# Mutating a nanobody against Cu-Zn superoxide dismutase

The target, Cu-Zn superoxide dismutase from Gammaproteobacteria: MKMRIYLGLLTLLAGQLLRAEVLTVDLHNIDDRGVGTGLGSLTFSERSGGLLIQHELGRLPPGAHGFHLHENPSCDPGEKDGAVQPGWSAGNHYDPAKSDRHEGPQGTGHLGDLPILNVDEAGRAIGAVTAPRLKMSDLKGRAVIIHAGSDTYSDEPEKGGGGGARIACGVIQ

The starting nanobody binder, numbered sequentially like the target: EVQLVESGGGLVQAGESLRLSCAASGSISRFYPYGWYRQPPGKQREGVAAIFNPDITRYAESVKGRFAISKANAKNTVYLQMNSLRPEDTAVYYCKVVGGNSAYWGQGTQVTVSS

Structure prediction before any mutation:
């Protein structure tokens, strides 16, 4: 992964101070064997009202997908209950307040719970969402993950919004 | 704005069936996930079932094998088929849809299961 911080020469000091930093994260397909093919990128920037997440992704299953910041900077598989799980090394949804609740992007639960990512019928996600509680300083040292299923913004009827398997991941660092 | 209207509740005897409907209107994506939640008398609201596109479903353990959630995309309507009803299924049932940053709820429909 490459992080781009456009810190220009000295003559850009005023421009640098007035411009929000932009961070681009490459996403890849993941499975039980590890990190696979590239799917495109996310671009993060701060705006009034929250963290803007622009996405230009392809080759994803059509539909709505759970979309979360995870605590560890790894997309590697891990073991859960004796079975290999894609992206398990990323750990849980980012939750610095130790809330232990999955309540969506506007709730008081996991800080890493982002707005649902929509994929069109051609398998593309091109657009933007805004994460109202997230800041640029929350991103470094984490991973972003797209889940197979969508997100109920609730721990019921299943924990973590019900999105299931982790199918795409990008390390932020 | 998204609006949800539940219907199909009522009084039934244990062992009988009911089918709840949730008609959705407004700015609706066919990709929006839906769920059914219920609030038993004197208790907090609890999750019952959820349906995702493409037709992936999830259920609370207490209703697995008895309840089935489904969606008719052409009608923007979600159903909860409730079979083998028990007195503990008595609750107000709410439909929920999740889209963008928000969850949207209906007004609820009462289901009462007598012995």
């Amino acid at each position: 992964m490459k992080m781009r911080i456009y810190l220009g020469l000295l003559t850009l000091l005023a421009g640098q101070l007035l411009r929000a930093e932009v961070l681009t994260v490459d996403l890849h397909n993941i499975d039980d064997r590890g990190v696979g093919t590239g799917l495109g990128s996310l671009t993060f920037s701060e705006r009034s009202g929250g963290l803007l997440i622009q996405h230009e992704l392809g080759r994803l299953p059509p539909g709505a997908h759970g979309f979360h910041l995870h605590e560890n900077p790894s997309c590697d598989p891990g073991e859960k209950d004796g079975a290999v799980q894609p992206g398990w090394s990323a750990g849980n949804h980012y939750d610095p307040a130790k809330s232990d609740r999955h309540e969506g992007p506007q709730g008081t639960g996991h800080l890493g719970d982002l707005p649902i990512l929509n994929v069109d019928e051609a398998g593309r996600a091109i657009g933007a969402v805004t994460a109202p509680r997230l800041k640029m300083s929350d991103l470094k040292g984490r991973a972003v993950i797209i889940h197979a299923g969508s997100d109920t913004y609730s721990d019921e009827p299943e924990k973590g919004g019900g999105g299931g398997a982790r199918i795409a991941c990008g390390v932020i660092q | 704005e998204v609006q949800l209207v539940e219907s199909g509740g009522g009084l039934v005897q244990a062992g009988e069936s009911l089918r709840l409907s949730c008609a959705a209107s407004g700015s609706i994506s066919r990709f929006y996930p839906y769920g059914w939640y219920r609030q038993p008398p004197g208790k907090q609201r609890e999750g019952v079932a959820a349906i995702f596109n493409p037709d992936i479903t999830r259920y609370a353990e207490s209703v697995k094998g008895r309840f089935a959630i489904s969606k008719a995309n052409a009608k923007n309507t979600v159903y909860l088929q409730m079979n083998s009803l028990r007195p503990e299924d008595t609750a107000v049932y709410y439909c929920k849809v999740v889209g963008g940053n928000s969850a949207y709820w209906g007004q609820g429909t009462q289901v009462t299961v007598s012995s």

Every structure and outcome here is computed, and none has been confirmed by experiment.

## Tyrosine 59 to methionine, valine 98 to phenylalanine

What happens to binding when the nanobody carries these mutations?

Prediction: It probably deteriorates sharply.

The binder's Val98, in CDR3, nestles against target Ile116, Thr152 and Tyr153, while Tyr59 in CDR2 only grazes target Pro157. The variant has no reliable modelled placement. Phenylalanine may crowd the valine's space, though neither mutation is tested alone. The starting sequence remains the working design.

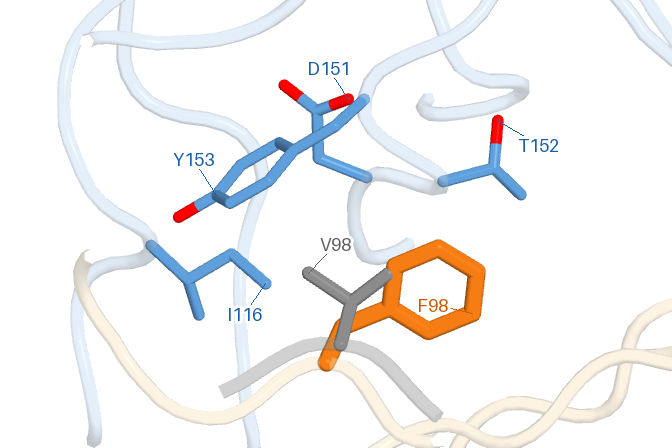
Valine 98 to phenylalanine near target Ile116, Thr152 and Tyr153, with the old side chain gray, the new one orange and target residues blue. Only one of the repeated predictions is pictured each time, with dashes for its possible hydrogen bonds; the text counts only contacts that most of the models share.

## Arginine 30 to tyrosine, phenylalanine 52 to isoleucine

Does this pair leave binding unchanged?

Prediction: No, binding goes up.

In CDR1, Tyr30 gives up arginine's salt bridge to target Glu121. In CDR2, Ile52 keeps phenylalanine's contacts with target Ser150 and Gly162 but trades Thr152 for Gly149. The binder's neighboring Asn53 gains hydrogen bonds to the backbone of target Ala64 and Ser150, which may outweigh the lost bridge. Both mutations enter the working design.

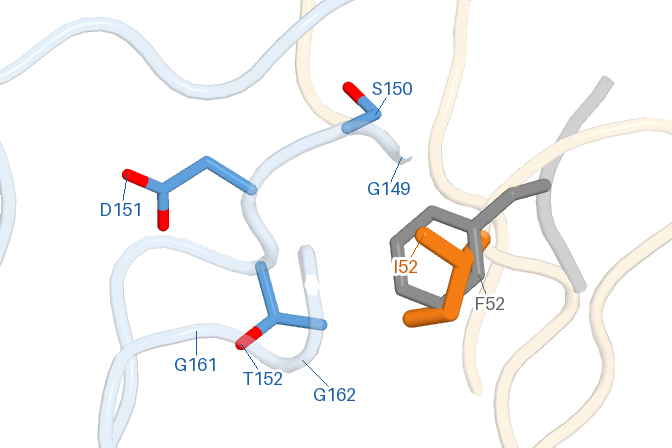
Phenylalanine 52 to isoleucine near target Gly149, Ser150, Thr152 and Gly162.

## Asparagine 101 to valine, serine 102 to methionine

True or false: this CDR3 variant would outperform the working design.

Prediction: False, the two would roughly tie.

Val101 loses asparagine's hydrogen bond to the backbone of target Thr130, keeps Pro105, Gln106 and Pro115, and adds Pro132. Nonpolar contact with these prolines may offset the loss. Binder position 102 stays peripheral. Neither mutation is kept.

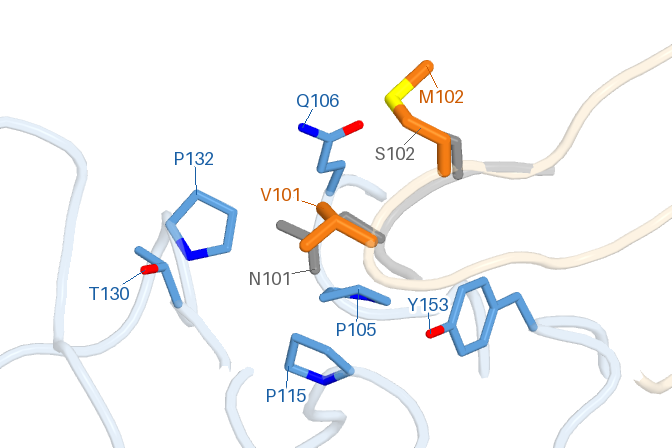
Asparagine 101 to valine and serine 102 to methionine near target Pro105, Pro115, Thr130 and Tyr153.

## Tyrosine 32 to aspartate, lysine 96 to leucine

Which direction does affinity move with these mutations?

Prediction: Steeply downward.

The binder's Lys96 hydrogen-bonds to the backbone of target Thr152, and its Tyr32 backbone bonds to target Ser150. The variant finds no convincing pose. Leucine cannot supply lysine's bond, and aspartate brings negative charge toward an acidic loop, so either could be responsible. Both are dropped.

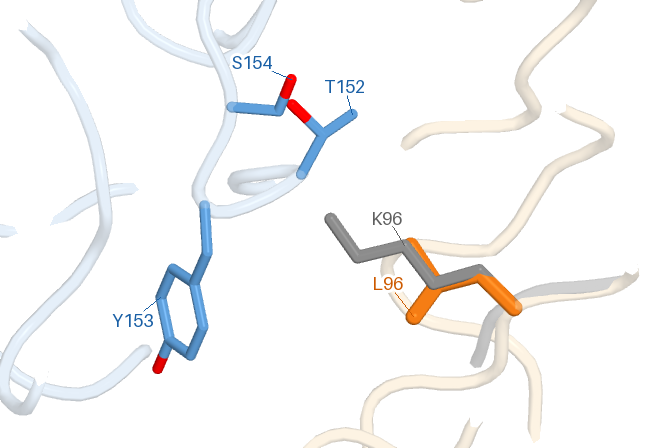
Lysine 96 to leucine, overlaid on the earlier pose, near target Thr152, Tyr153 and Ser154.

## Alanine 50 to leucine, glycine 100 to glutamate

What happens to binding with these larger side chains?

Prediction: It probably falls a long way.

The binder's small Ala50 rests against target Pro157, and its Gly100 backbone hydrogen-bonds to target Tyr153. The variant's placement is uncertain. Leucine may need too much room, or CDR3 may depend on glycine's flexibility. The working design stands.

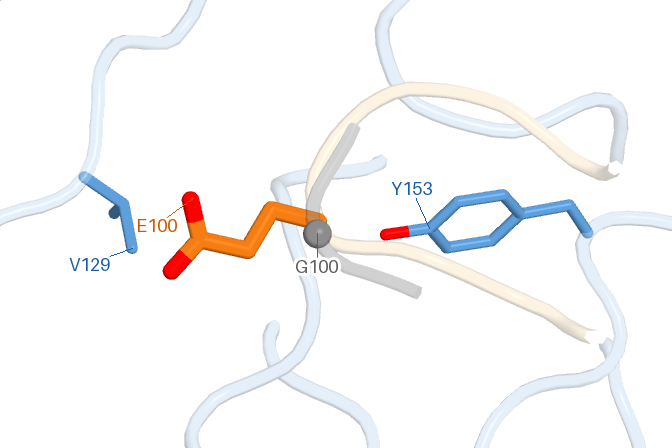
Glycine 100 to glutamate near target Val129 and Tyr153.

## Tyrosine 32 to leucine, asparagine 53 to tyrosine

Do these mutations leave binding unchanged?

Prediction: No, binding goes down substantially.

Tyr53 lies against target Pro62 and Gly63, abandoning asparagine's hydrogen bonds to the Ala64 and Ser150 backbone. Leu32 loses the bond to target Ser150, and the binder's Pro33 shifts from target Asp151 and Thr152 to Ile116 and Ser150. The new packing seems a poor exchange for those bonds, and the pair is discarded.

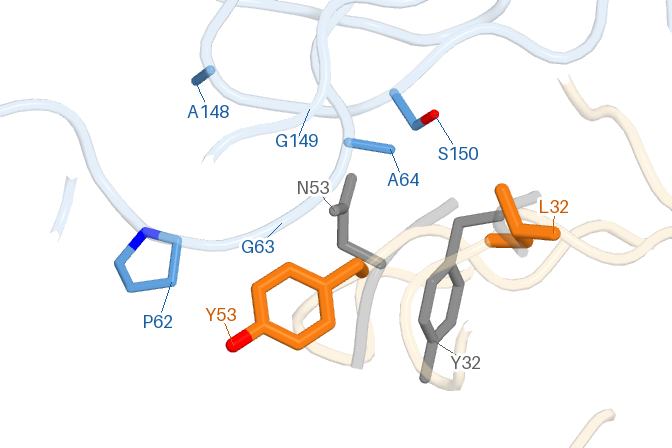
Asparagine 53 to tyrosine and tyrosine 32 to leucine near target Pro62, Gly63, Ala64 and Ser150.

## Tyrosine 30 to arginine, arginine 58 to tyrosine

True or false: this variant would bind better than the working design.

Prediction: True, it would outperform it.

Arg30 restores the salt bridge to target Glu121. In CDR2, Tyr58 gives up arginine's bridge to target Glu158 but spreads across Pro157, Glu158 and Gly162, hydrogen-bonding to the Gly162 backbone. A flat ring plausibly suits this proline- and glycine-rich loop, though either mutation could contribute. Both are carried forward.

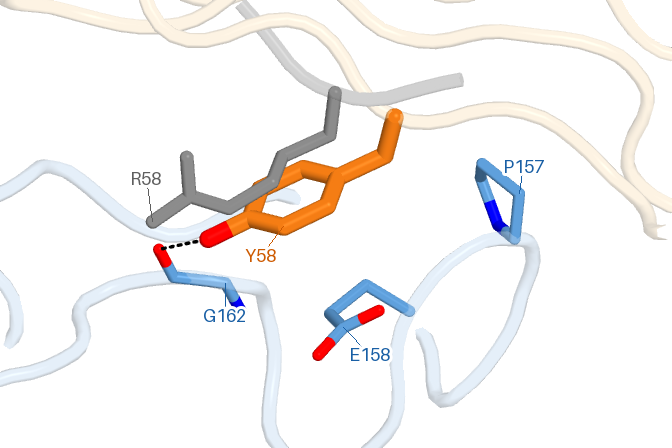
Arginine 58 to tyrosine near target Pro157, Glu158 and Gly162.

## Isoleucine 52 to phenylalanine, serine 102 to threonine

Which way does affinity move with this pair?

Prediction: Upward.

Ile52 now touches target Ser150 and Gly162, and phenylalanine extends that to Gly149 and Thr152. Thr102 only brushes target Gln106 and Tyr153, while the binder's Phe31 gains contact with target Glu121. The broader ring may explain the gain, but the earlier improvement with isoleucine suggests that context matters. Both mutations join the working design.

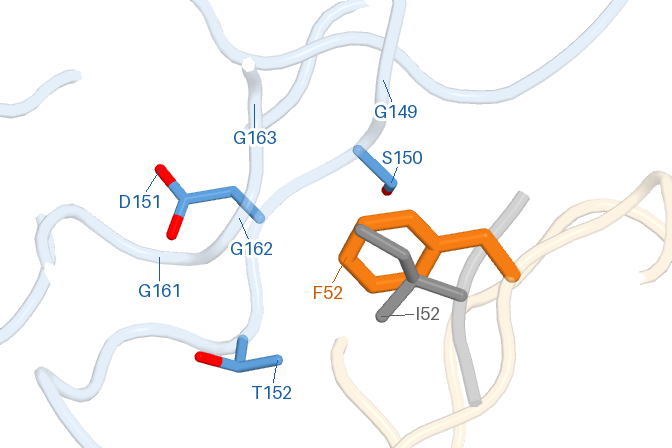
Isoleucine 52 to phenylalanine near target Gly149, Ser150, Thr152 and Gly162.

## Tyrosine 58 to histidine, tyrosine 59 to leucine

What happens to binding when both tyrosines are replaced?

Prediction: It probably stays level.

His58 loses target Pro157 but retains Glu158 and Gly162, including the hydrogen bond, so a smaller ring appears sufficient. Leu59, like the tyrosine before it, merely skims target Pro157. The working design keeps its tyrosines.

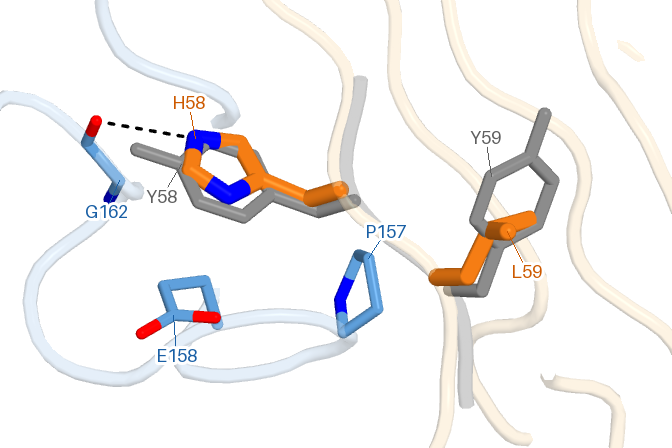
Tyrosine 58 to histidine and tyrosine 59 to leucine near target Pro157, Glu158 and Gly162.

## Proline 33 to phenylalanine, phenylalanine 52 to leucine

Is binding unchanged by these mutations?

Prediction: No, it drops heavily.

The binder's Pro33 and Phe52 both lean on target Ser150, and the variant cannot be placed with confidence. Since isoleucine was tolerated at 52, suspicion falls more on swapping compact, rigid proline for a bulky ring. Neither mutation is adopted.

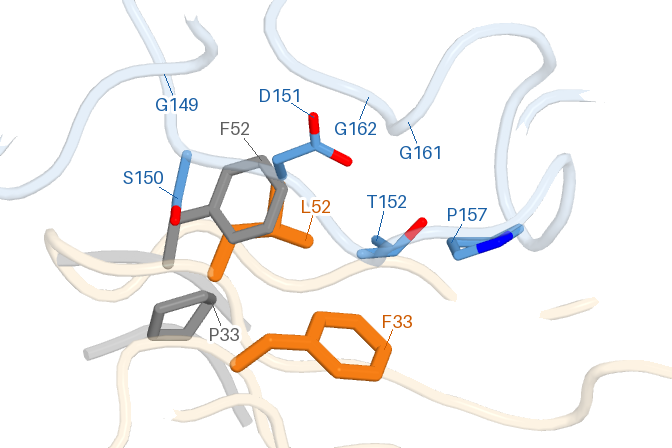
Phenylalanine 52 to leucine and proline 33 to phenylalanine near target Ser150, Thr152 and Gly162.

## Alanine 50 to histidine, valine 98 to isoleucine

True or false: this variant would beat the working design.

Prediction: False, it would badly underperform.

Ile98 keeps valine's contacts with target Ile116, Thr152 and Tyr153. His50 adds target Thr152 to Pro157, while the binder's Tyr58 loses its packing against target Gly162. These modest shifts hardly explain the drop, though crowding is possible. Both are rejected.

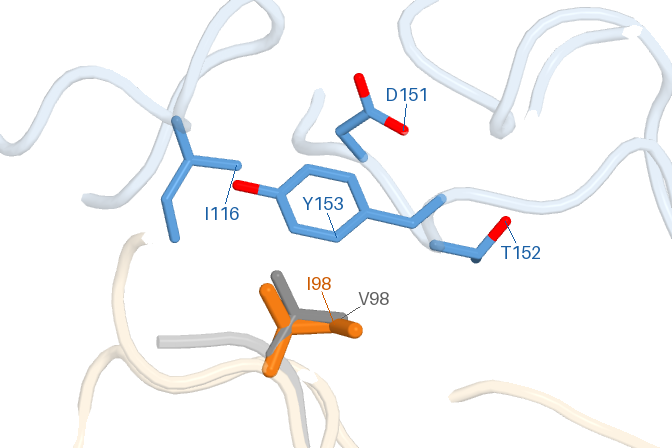
Valine 98 to isoleucine near target Ile116, Thr152 and Tyr153.

## Arginine 30 to tyrosine, tyrosine 32 to phenylalanine

Where does affinity go with these CDR1 mutations?

Prediction: Nowhere; it stays about put.

Tyr30 replaces the salt bridge to target Glu121 with a hydrogen bond, suggesting that the charge is optional. The binder's Tyr32 now only grazes target Ile116 and Asn118, and phenylalanine grazes just Asn118. The working design is unchanged.

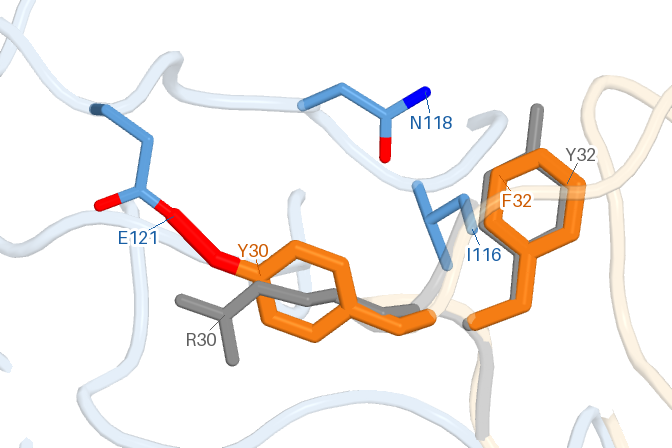
Arginine 30 to tyrosine and tyrosine 32 to phenylalanine near target Ile116, Asn118 and Glu121.

## Phenylalanine 52 to glutamine, valine 98 to arginine

What happens to binding with these polar replacements?

Prediction: It probably deteriorates severely.

The binder's Phe52 and Val98 both provide nonpolar packing around target Thr152, and no dependable pose emerges without them. Burying polar groups there is likely costly, and arginine is also much longer than valine. The pair is dropped.

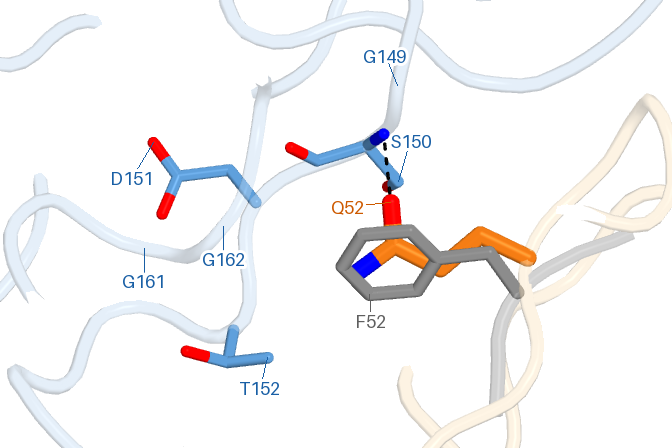
Phenylalanine 52 to glutamine near target Gly149, Ser150, Thr152 and Gly162.

## Arginine 30 to tryptophan, asparagine 101 to isoleucine

Do these mutations leave binding unchanged?

Prediction: Yes, essentially unchanged.

Trp30 loses the salt bridge and scarcely reaches target Glu121. Ile101 gives up the hydrogen bond to target Thr130, but keeps Pro115 and adds Pro105, Gln106 and Pro132. As with valine, packing may compensate for the lost polar contacts. Neither is retained.

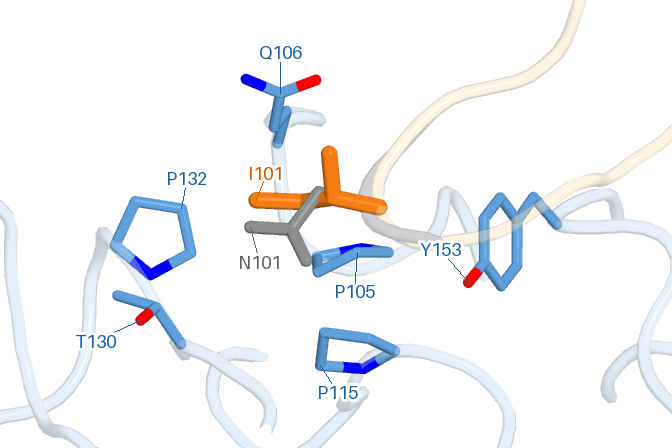
Asparagine 101 to isoleucine near target Pro105, Gln106, Pro115, Thr130 and Pro132.

## Proline 33 to glutamate, tyrosine 59 to phenylalanine

True or false: this variant would improve on the working design.

Prediction: False, it would fall far short.

The variant has no trustworthy placement. Binder position 59 only skims target Pro157 and has tolerated leucine, making Glu33 the likelier cause. It removes proline's rigidity beside target Ser150 and could bring negative charge near Asp151. Both are discarded.

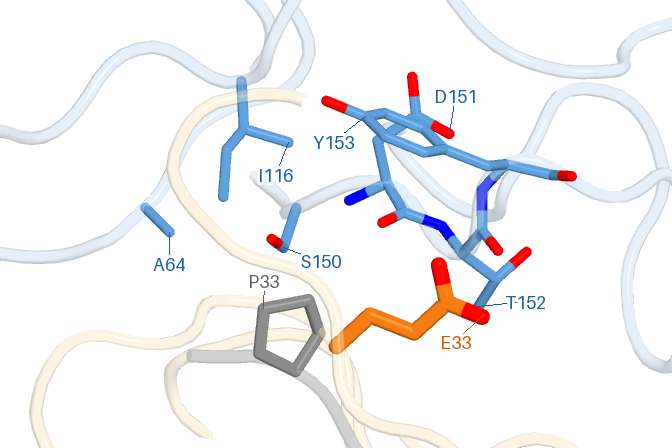
Proline 33 to glutamate, overlaid on the earlier pose, near target Ser150, Asp151 and Thr152.

## Tyrosine 58 to arginine, asparagine 101 to tyrosine

Which direction does affinity take with this pair?

Prediction: Sharply downward.

Arg58 regains the salt bridge to target Glu158 and keeps the Gly162 hydrogen bond, but loses packing against Pro157 and Gly162. Tyr101 maintains contact with target Pro115 and a bond to the Thr130 backbone. Losing the ring at 58 or adding bulk at 101 may hurt, though the contacts do not explain so large a fall. Neither is kept.

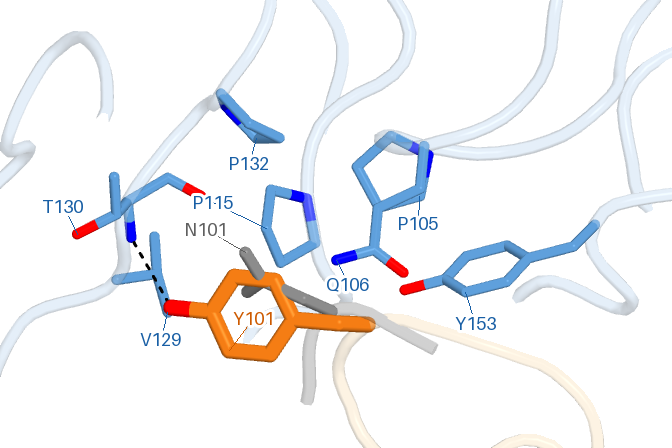
Asparagine 101 to tyrosine near target Pro115, Thr130 and Pro132.

## Tyrosine 58 to phenylalanine, alanine 103 to threonine

What happens to binding with these substitutions?

Prediction: It probably holds steady.

Phe58 still covers target Glu158 and Gly162, but loses Pro157 and the hydrogen bond. Thr103 in CDR3 settles against target Tyr153, which alanine hardly reached. The bond may be dispensable, or the new contact may offset it. The working design stays.

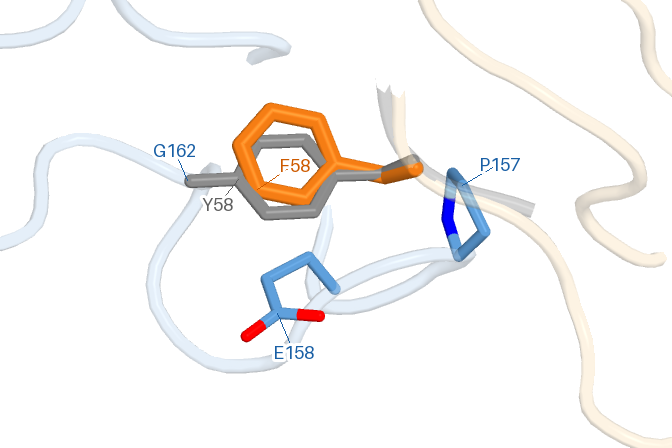
Tyrosine 58 to phenylalanine near target Pro157, Glu158 and Gly162.

## Proline 33 to tyrosine, alanine 103 to isoleucine

Does this pair leave binding as it is?

Prediction: No, binding declines greatly.

No credible pose emerges. Ile103 could crowd target Tyr153, but every variant replacing the binder's Pro33 has fared badly, pointing to limited room beside target Ser150 or a need for proline's backbone shape. Both are dropped.

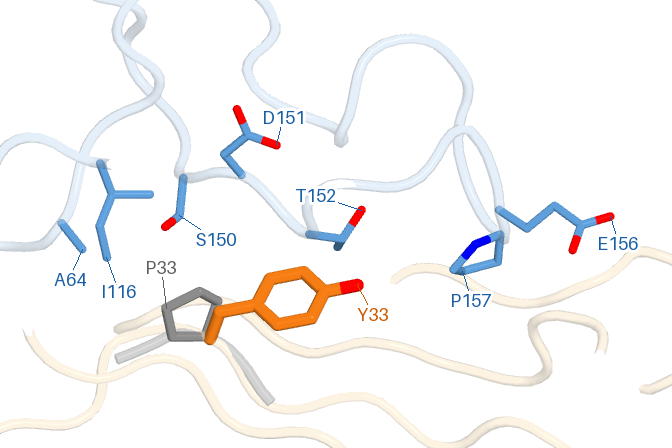
Proline 33 to tyrosine, overlaid on the earlier pose, near target Ser150, Asp151 and Thr152.

## The final design

The best design comes from the trial pairing isoleucine 52 to phenylalanine with serine 102 to threonine: EVQLVESGGGLVQAGESLRLSCAASGSISRFYPYGWYRQPPGKQREGVAAIFNPDITYYAESVKGRFAISKANAKNTVYLQMNSLRPEDTAVYYCKVVGGNTAYWGQGTQVTVSS

With positions 30 and 52 restored, it differs from the start only by arginine 58 to tyrosine and serine 102 to threonine. It has a confidently modelled interface and is predicted to bind far better.

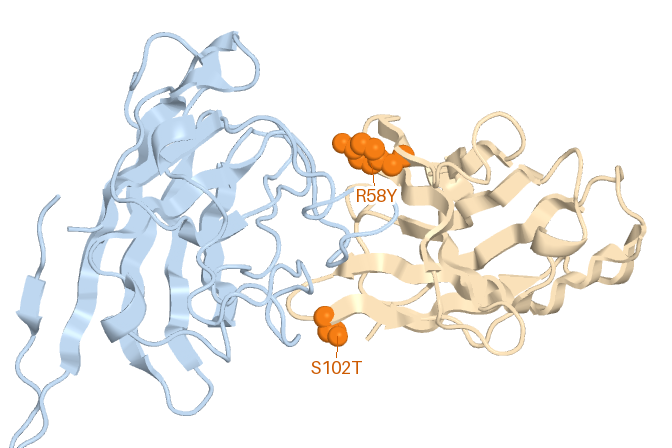
The final complex, with the target pale blue, the binder pale orange and side chains that differ from the start as orange spheres.

## What this target wants

The predictions favor a close fit around the target loop from Gly149 to Gly162. On the binder, that means phenylalanine at 52, an aromatic ring at 58, and compact Pro33, Ala50 and Val98. Hydrogen bonds complete the fit, linking binder Lys96 to target Thr152, Gly100 to target Tyr153, and framework Tyr37 and Gly47 to target Glu156.

The edges look more forgiving. Binder position 30 accepts arginine or an aromatic near target Glu121, position 101 accepts asparagine, valine or isoleucine, and positions 59 and 102 make little contact.

Because every trial pairs mutations, individual blame is uncertain. Still, the predictions argue against enlarging binder positions 33, 50, 98 or 100, making 52 polar, removing Lys96, or putting tyrosine at 53 or 101.